# Mutations in a minibinder designed against the arginine repressor

Target, the arginine repressor (possibly a single domain): MNYKQRRQLIQQLVEENHIATQEELLELLKQHGVVATQATVSRDIHSLNIAKVSSSDGQSYYAQVAAAKEDDDRLYRAIANRVVSYTTVEFVNVVKTTPDSSYATILGGMFDELSMPEVVGTIAGNDTLLIISPDAQGAQKIGQLLADNQGH

Starting binder: GEDFASFLRAVVRISELVRGNPKKLRKYIRPLKRVLRYLKANDDPSNDRLIRRLRYLISILERILAEFDSDSSDDDDDD

Modelled complex:
Amino acid sequence: MNYKQRRQLIQQLVEENHIATQEELLELLKQHGVVATQATVSRDIHSLNIAKVSSSDGQSYYAQVAAAKEDDDRLYRAIANRVVSYTTVEFVNVVKTTPDSSYATILGGMFDELSMPEVVGTIAGNDTLLIISPDAQGAQKIGQLLADNQGH
Amino acid sequence: GEDFASFLRAVVRISELVRGNPKKLRKYIRPLKRVLRYLKANDDPSNDRLIRRLRYLISILERILAEFDSDSSDDDDDD
Repeated sequence: MNYKQRRQLIQQLVEENHIATQEELLELLKQHGVVATQATVSRDIHSLNIAKVSSSDGQSYYAQVAAAKEDDDRLYRAIANRVVSYTTVEFVNVVKTTPDSSYATILGGMFDELSMPEVVGTIAGNDTLLIISPDAQGAQKIGQLLADNQGH
Repeated sequence: GEDFASFLRAVVRISELVRGNPKKLRKYIRPLKRVLRYLKANDDPSNDRLIRRLRYLISILERILAEFDSDSSDDDDDD
């Protein structure tokens, strides 16, 4: 059993159900063929930024918190940890990433998800990502974003 | 997979950005060709997929430009 697959399932279950206790989450995991300890699930909940929230009716259930700001923070950390170098060619940034895990694809997805006006689209290879902007000014802004976060 | 779908979305978005604007289209094609030369000069076989995808994008934009020039409605320009 892969911990990444388990965490994806937990995220899905929390989105689709109002789960009030870790015991309920453990039972739902078991129904999907995943057996885990309470300690393991507690660490997963913490790692996924899942917390108990209250409805106006006073019911408590697990929900993922702060997703929008989390997306920006993920991008900045990815640039800091995974961008090796970049060069700006007019309206295109050519970005080299660390070679493992096809990270260029992952980074491209993060840029795409943010719907930035400076990003028209991305094209990924194995360790090279092209970030395409509407014009040179947009590409300079993306280059500055890369420079501000690279290697920090 | 999702990687290929992301590429196709980029092709569509770029094509729509330049639709009906031949000056902008030409301004896109030239730098993309420079990036292609850069990748070919600085790279080994690991970038073959990226190079093929960039060539495809360039070919699509060049076809749009050719159709626009040959069929251009710019005939309303005093000529």

All structures and binding outcomes described here were computed rather than measured.

## The patch around target Phe91 and Pro134

The first variant combined I14W and Y28T. Binder Ile14, in helix 1, lay against target Val120 and Ile132, while Tyr28, in helix 2, touched target Phe91 and Pro134 and hydrogen-bonded to the backbone of Ser133 and Pro134. Predicted affinity was far below that of the baseline, the best design so far. No reliable binding mode emerged. Crowding by tryptophan, loss of the ring at 28, or both may have been responsible.

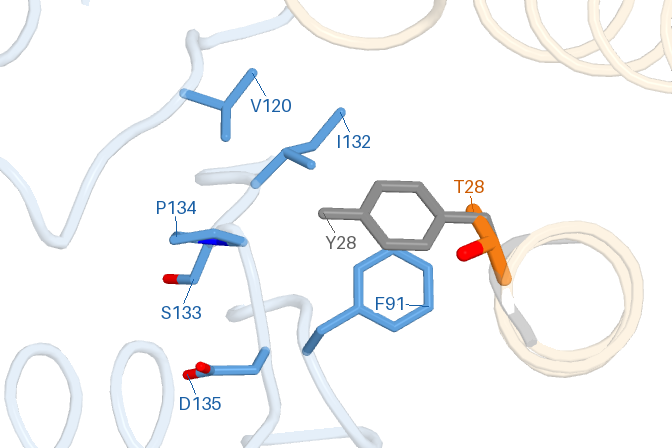
Y28T near target Phe91, Ser133 and Pro134, with the old side chain gray, the new one orange and target residues blue. Throughout, dashed lines are the polar contacts of just the one model drawn; the text goes by what most predictions agree on, which may be fewer bonds.

Y28F removed only the hydroxyl that could hydrogen-bond to that target backbone. The predicted effect on binding was essentially nil, and tyrosine was kept. Phenylalanine still met target Phe91 and Pro134 and also reached Ile132, suggesting that nonpolar contact could stand in for the hydrogen bonds.

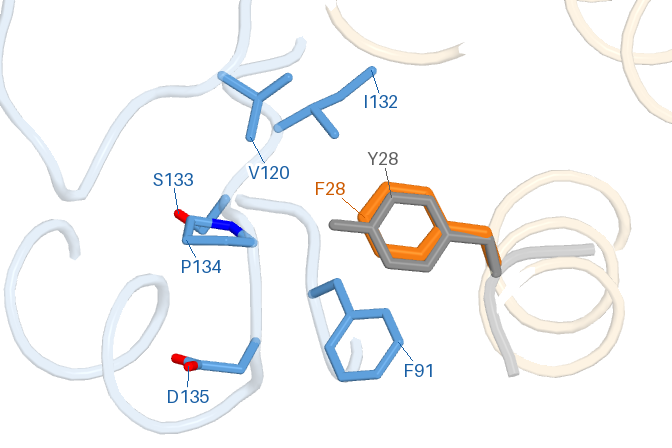
Y28F beside target Phe91, Ile132 and Pro134.

## Helices 3 and 1

S46G and R53G both fell in helix 3. Binder Ser46 grazed target Asn126, and Arg53 rested on target Ile123 and hydrogen-bonded to the Ala124 backbone. According to the model, the pair probably lowered affinity. The binder could not be placed with confidence. Glycine removed the Arg53 side chain and, being a poor helix former, may also have loosened the helix.

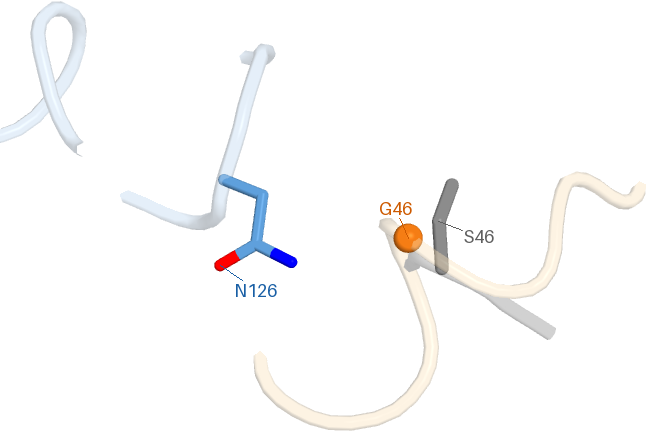
S46G next to target Asn126.

D3S altered the start of helix 1, where binder Asp3 touched and hydrogen-bonded to target Thr105. This variant outperformed the baseline in predicted binding and replaced it. Serine kept the contact without the hydrogen bond, and binder Arg9 gained a salt bridge to target Asp112. Removing a negative charge may have freed Arg9 to pair with the target.

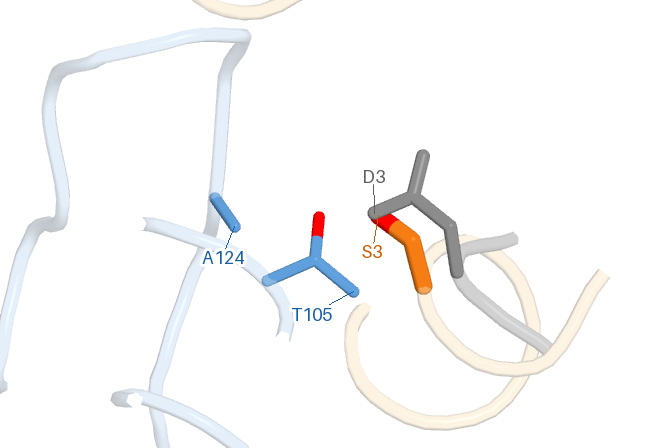
D3S with target Thr105 and Ala124.

L17Y enlarged a helix 1 residue that lay against target Pro134. Affinity appeared lower than the baseline's in the prediction. Tyrosine reached target Val120 as well, and binder Arg13 paired with target Asp112, but Ser3 lost target Thr105, and Ser6 and Arg9 lost their bonds to Asp112. The larger ring may have shifted helix 1.

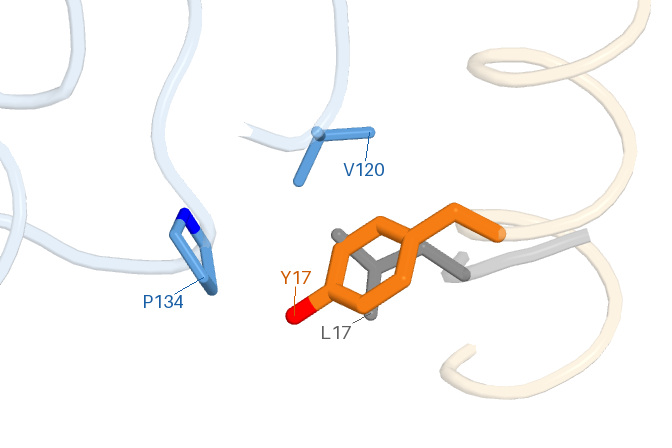
L17Y beside target Val120 and Pro134.

## Helices 2 and 3 over the target strands

N42E placed an acid in helix 2, where binder Asn42 had no consistent contact with the target. The predicted direction of binding was upward, and the mutation was carried forward. Glutamate formed a salt bridge with target Lys96, displacing binder Asp44 from that role. Its longer side chain may have reached the lysine more comfortably.

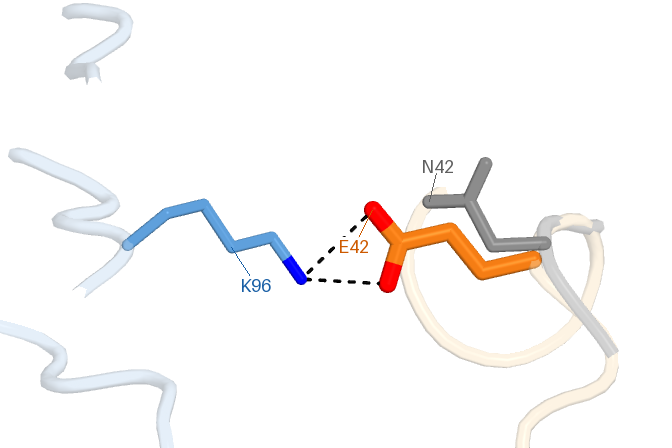
N42E with target Lys96.

S46D and L57K added charges to helix 3, where binder Ser46 touched target Asn126 and Leu57 skimmed target Ile123 and Ile132. The model indicated that the pair probably reduced affinity sharply. It yielded no dependable complex. Aspartate may have been repelled by target Asp127, and lysine may have been ill suited to the nonpolar isoleucines.

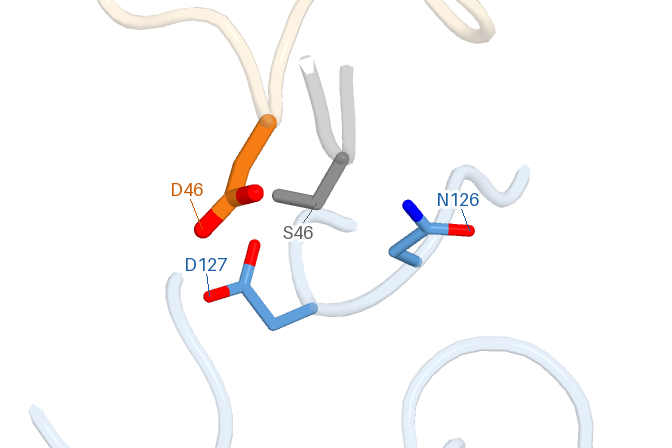
S46D near target Asn126 and Asp127.

Y38F took the hydroxyl off a helix 2 residue that leaned on target Val94. This binder roughly matched the baseline in predicted binding and was not adopted. Phenylalanine only brushed Val94, so neither the hydroxyl nor close contact there seemed important.

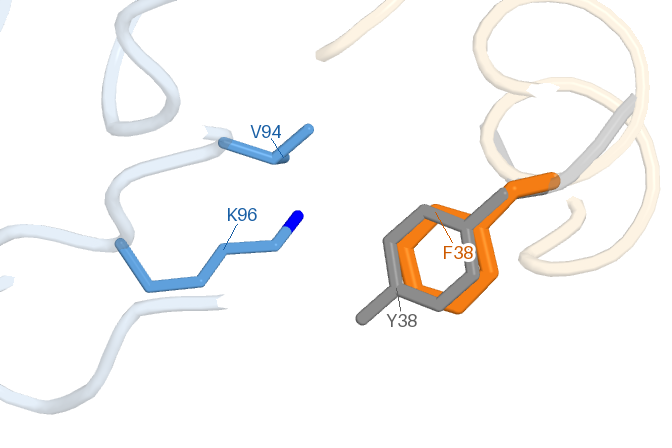
Y38F near target Val94 and Lys96.

P31W and L54W replaced binder Pro31, which sat against target Glu90, and Leu54, which sat against target Leu130. The variant's computed affinity was much lower than the baseline's. Its position on the target was left uncertain. One or both tryptophans were presumably too large for the space available.

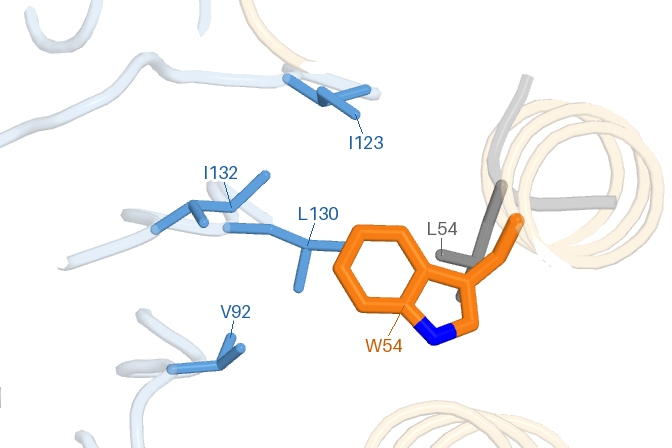
L54W among target Val92, Ile123, Leu130 and Ile132.

The next variant carried R49F and L57M in helix 3. Binder Arg49 hydrogen-bonded to the backbone of target Gly125, and Leu57 was at the fringe of target Ile123 and Ile132. Predicted binding moved downward. Methionine met both isoleucines more fully, but phenylalanine merely grazed target Ala124, and binder Arg53 came away from Ile123. The lost polar and nonpolar contacts plausibly outweighed the gain at 57.

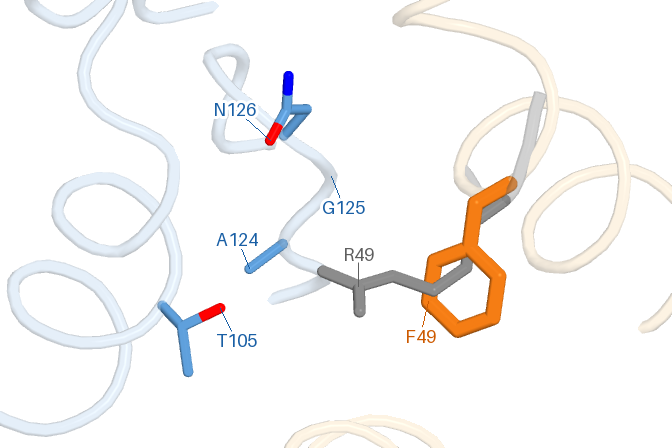
R49F near target Ala124, Gly125 and Asn126.

## Around the Pro134 and Asn126 loops

K24M and Y28M changed helix 2. Binder Lys24 lightly touched target Pro134, while Tyr28 lay against target Phe91 and bonded to the Ser133 and Pro134 backbone. By the model's estimate, the pair probably weakened binding greatly. Met24 settled against Pro134, and Met28 retained only Phe91. Since phenylalanine had been tolerated at 28, loss of the ring was a likelier cause than loss of the hydroxyl, although K24M may have contributed.

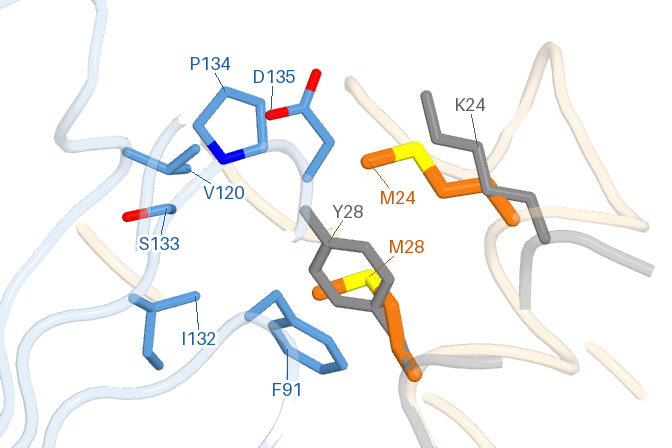
Y28M and K24M near target Phe91, Ser133 and Pro134.

R13Q and R53K replaced two binder arginines. Arg13 rested on target Val120 and hydrogen-bonded to its backbone, and Arg53 rested on target Ile123. The resulting binder was about level with the baseline in predicted binding, so both arginines stayed. Glutamine made only faint contact with target Val120 and Gly121, whereas lysine kept Ile123 and bonded to the Ala124 backbone. Either neither arginine was essential, or the changes offset each other.

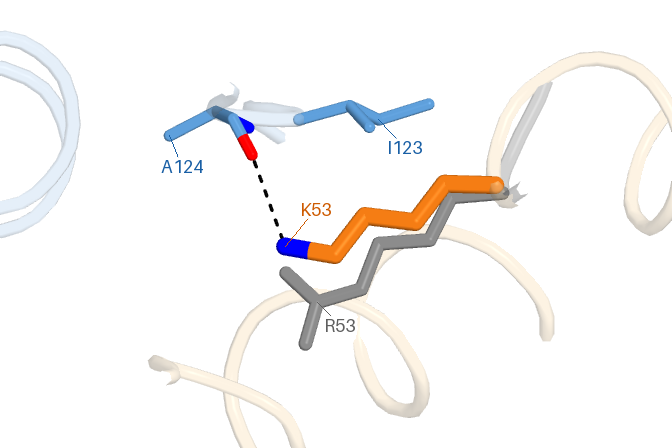
R53K beside target Ile123 and Ala124.

I14V and S46R were tested together, at binder positions touching target Ile132 and Asn126, respectively. Predicted affinity was higher than the baseline's, and both mutations were retained. Valine preserved the Ile132 contact, and arginine formed a salt bridge with target Asp127. Charge pairing would fit the earlier loss with aspartate at 46, but neither mutation was tested alone.

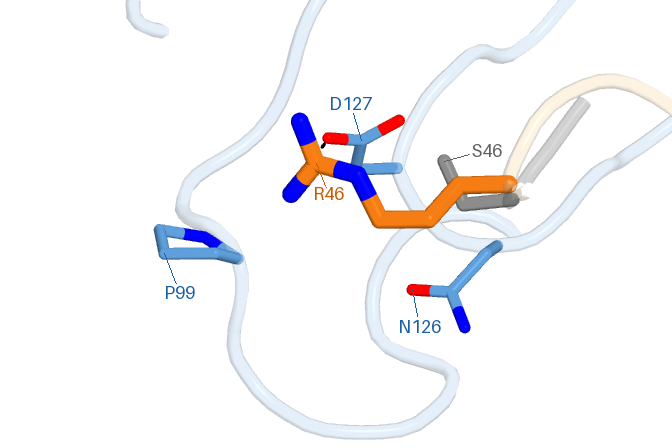
S46R near target Pro99, Asn126 and Asp127.

Y28Q and R46W followed. Binder Tyr28 contacted target Phe91 and Pro134 and bonded to the Ser133 and Pro134 backbone, and Arg46 paired with target Asp127. The computed change in binding was steeply downward. Glutamine kept only Phe91. Tryptophan spread over target Ser101, Asn126 and Asp127, with a hydrogen bond from its backbone to Asn126, while binder Ser6 lost its bond to target Thr122. The added surface apparently could not make up for the missing ring at 28 and charge at 46.

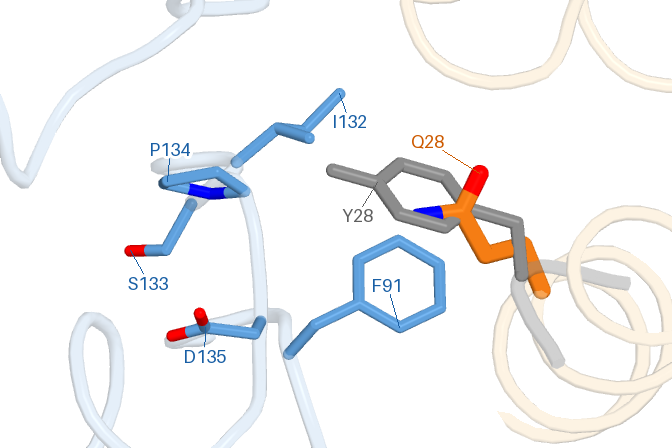
Y28Q near target Phe91, Ser133 and Pro134.

R13W replaced the helix 1 arginine that touched target Val120 and bonded to its backbone. In the model, this probably caused a large drop in affinity. Tryptophan contacted target Val120 and Ile132, but binder Ala10 lost target Gly121, Val14 lost Ile132, and Tyr28 lost its bond to Ser133. Because glutamine had been tolerated here alongside R53K, wedging by the bulky ring seemed a better explanation than loss of charge.

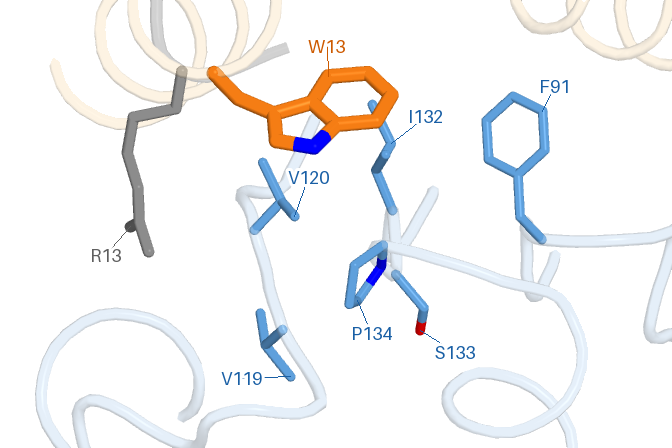
R13W among target Val119, Val120 and Ile132.

## The surface around target Val89, Val92 and Leu130

R34K was paired with L50F. Binder Arg34 lay along target Val89 and formed a salt bridge with Glu90, and Leu50 nestled among target Ile123, Thr128 and Leu130. This variant fell far short of the baseline in predicted binding. Lysine lost the salt bridge and hardly reached Val89, while phenylalanine kept the leucine's partners and added Gly125. Binder Lys27 gained target Phe91 and Tyr28 gained Ile132, but Pro31 and Leu32 left Phe91, and Ser6 lost Thr122. The broken salt bridge, a shift forced by the larger ring, or both could have been responsible.

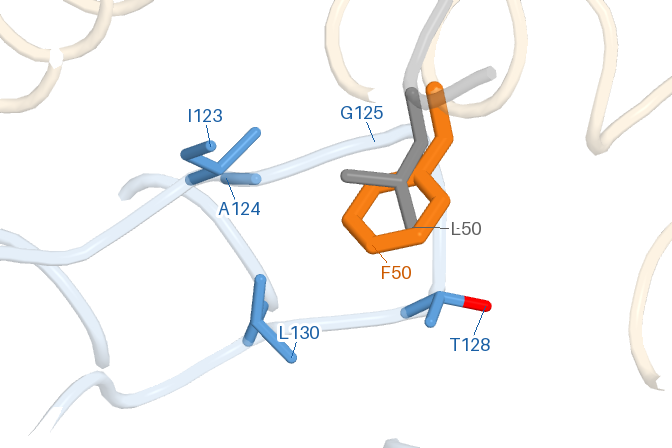
L50F among target Ile123, Gly125, Thr128 and Leu130.

P31V and Y38L altered helix 2, where binder Pro31 touched target Glu90 and Phe91, and Tyr38 touched target Val94. Computed affinity exceeded the baseline's, and both were carried forward. Val31 kept the proline's contacts and added target Val89, Leu38 only skimmed Val89, and binder Lys24 gained a hydrogen bond to the target Pro134 backbone. Replacing proline may have steadied the helix and improved its fit, though the two mutations were not separated.

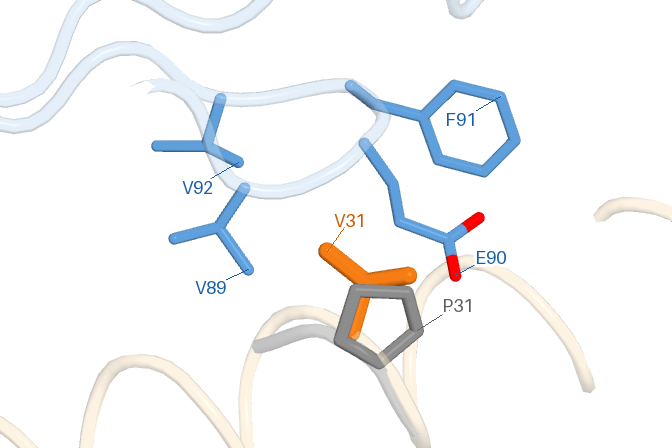
P31V beside target Val89, Glu90 and Phe91.

L32F enlarged a helix 2 residue that made only slight contact with target Val92. Predicted binding showed no clear movement, and leucine was kept. Phenylalanine engaged target Phe91, Val92 and Ile132, while binder Arg13 lost a hydrogen bond to the target Val119 backbone. The gain and loss may have cancelled.

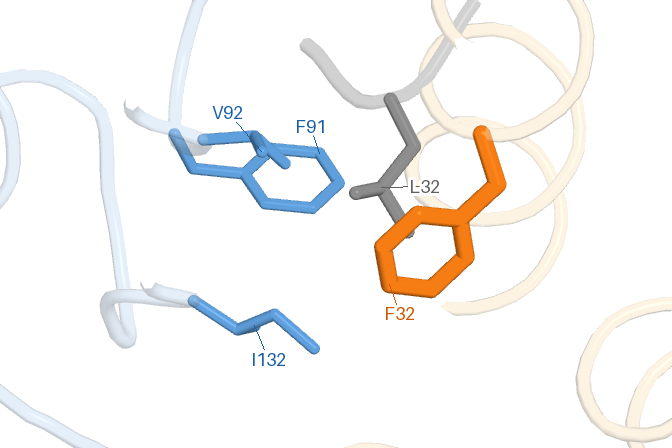
L32F among target Phe91, Val92 and Ile132.

## The interface as a whole

The best design carried D3S, I14V, P31V, Y38L, N42E and S46R. It was predicted to bind far better than the starting binder, with a confidently modelled interface.

Final binder: GESFASFLRAVVRVSELVRGNPKKLRKYIRVLKRVLRLLKAEDDPRNDRLIRRLRYLISILERILAEFDSDSSDDDDDD

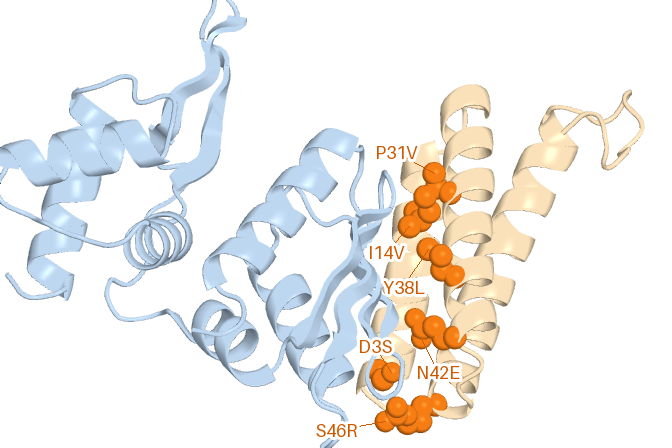
The final complex, with the target pale blue, the binder pale orange and side chains that differ from the start as orange spheres.

The predictions favored a closely fitted nonpolar centre. Binder Phe7, Ala10, Val14, Val35, Leu50 and Leu54 covered the target strands around Val92, Gly121, Ile123, Leu130 and Ile132. Leu17 met target Pro134, and a modest nonpolar residue at 31 suited target Val89 and Phe91. Position 28 appeared to need an aromatic ring against Phe91: tyrosine and phenylalanine were comparable, whereas threonine, methionine and glutamine each featured in a large predicted loss, always with a second mutation.

Around this centre, the favored design had complementary charges: binder Arg34 with target Glu90, Glu42 with Lys96, and Arg46 with Asp127. Long polar side chains at 49 and 53 reached the target backbone at Gly125 and Ala124, and serine was preferred to aspartate at 3.

The predictions argued against large rings at 13 and 17 and, less certainly because the mutations were paired, at 14, 31, 46, 49, 50 and 54. With the same caveat, they disfavored glycines in helix 3, an acid facing target Asp127 and a charge at 57. Extra contact alone did not improve predicted binding when it came at the expense of neighbouring interactions.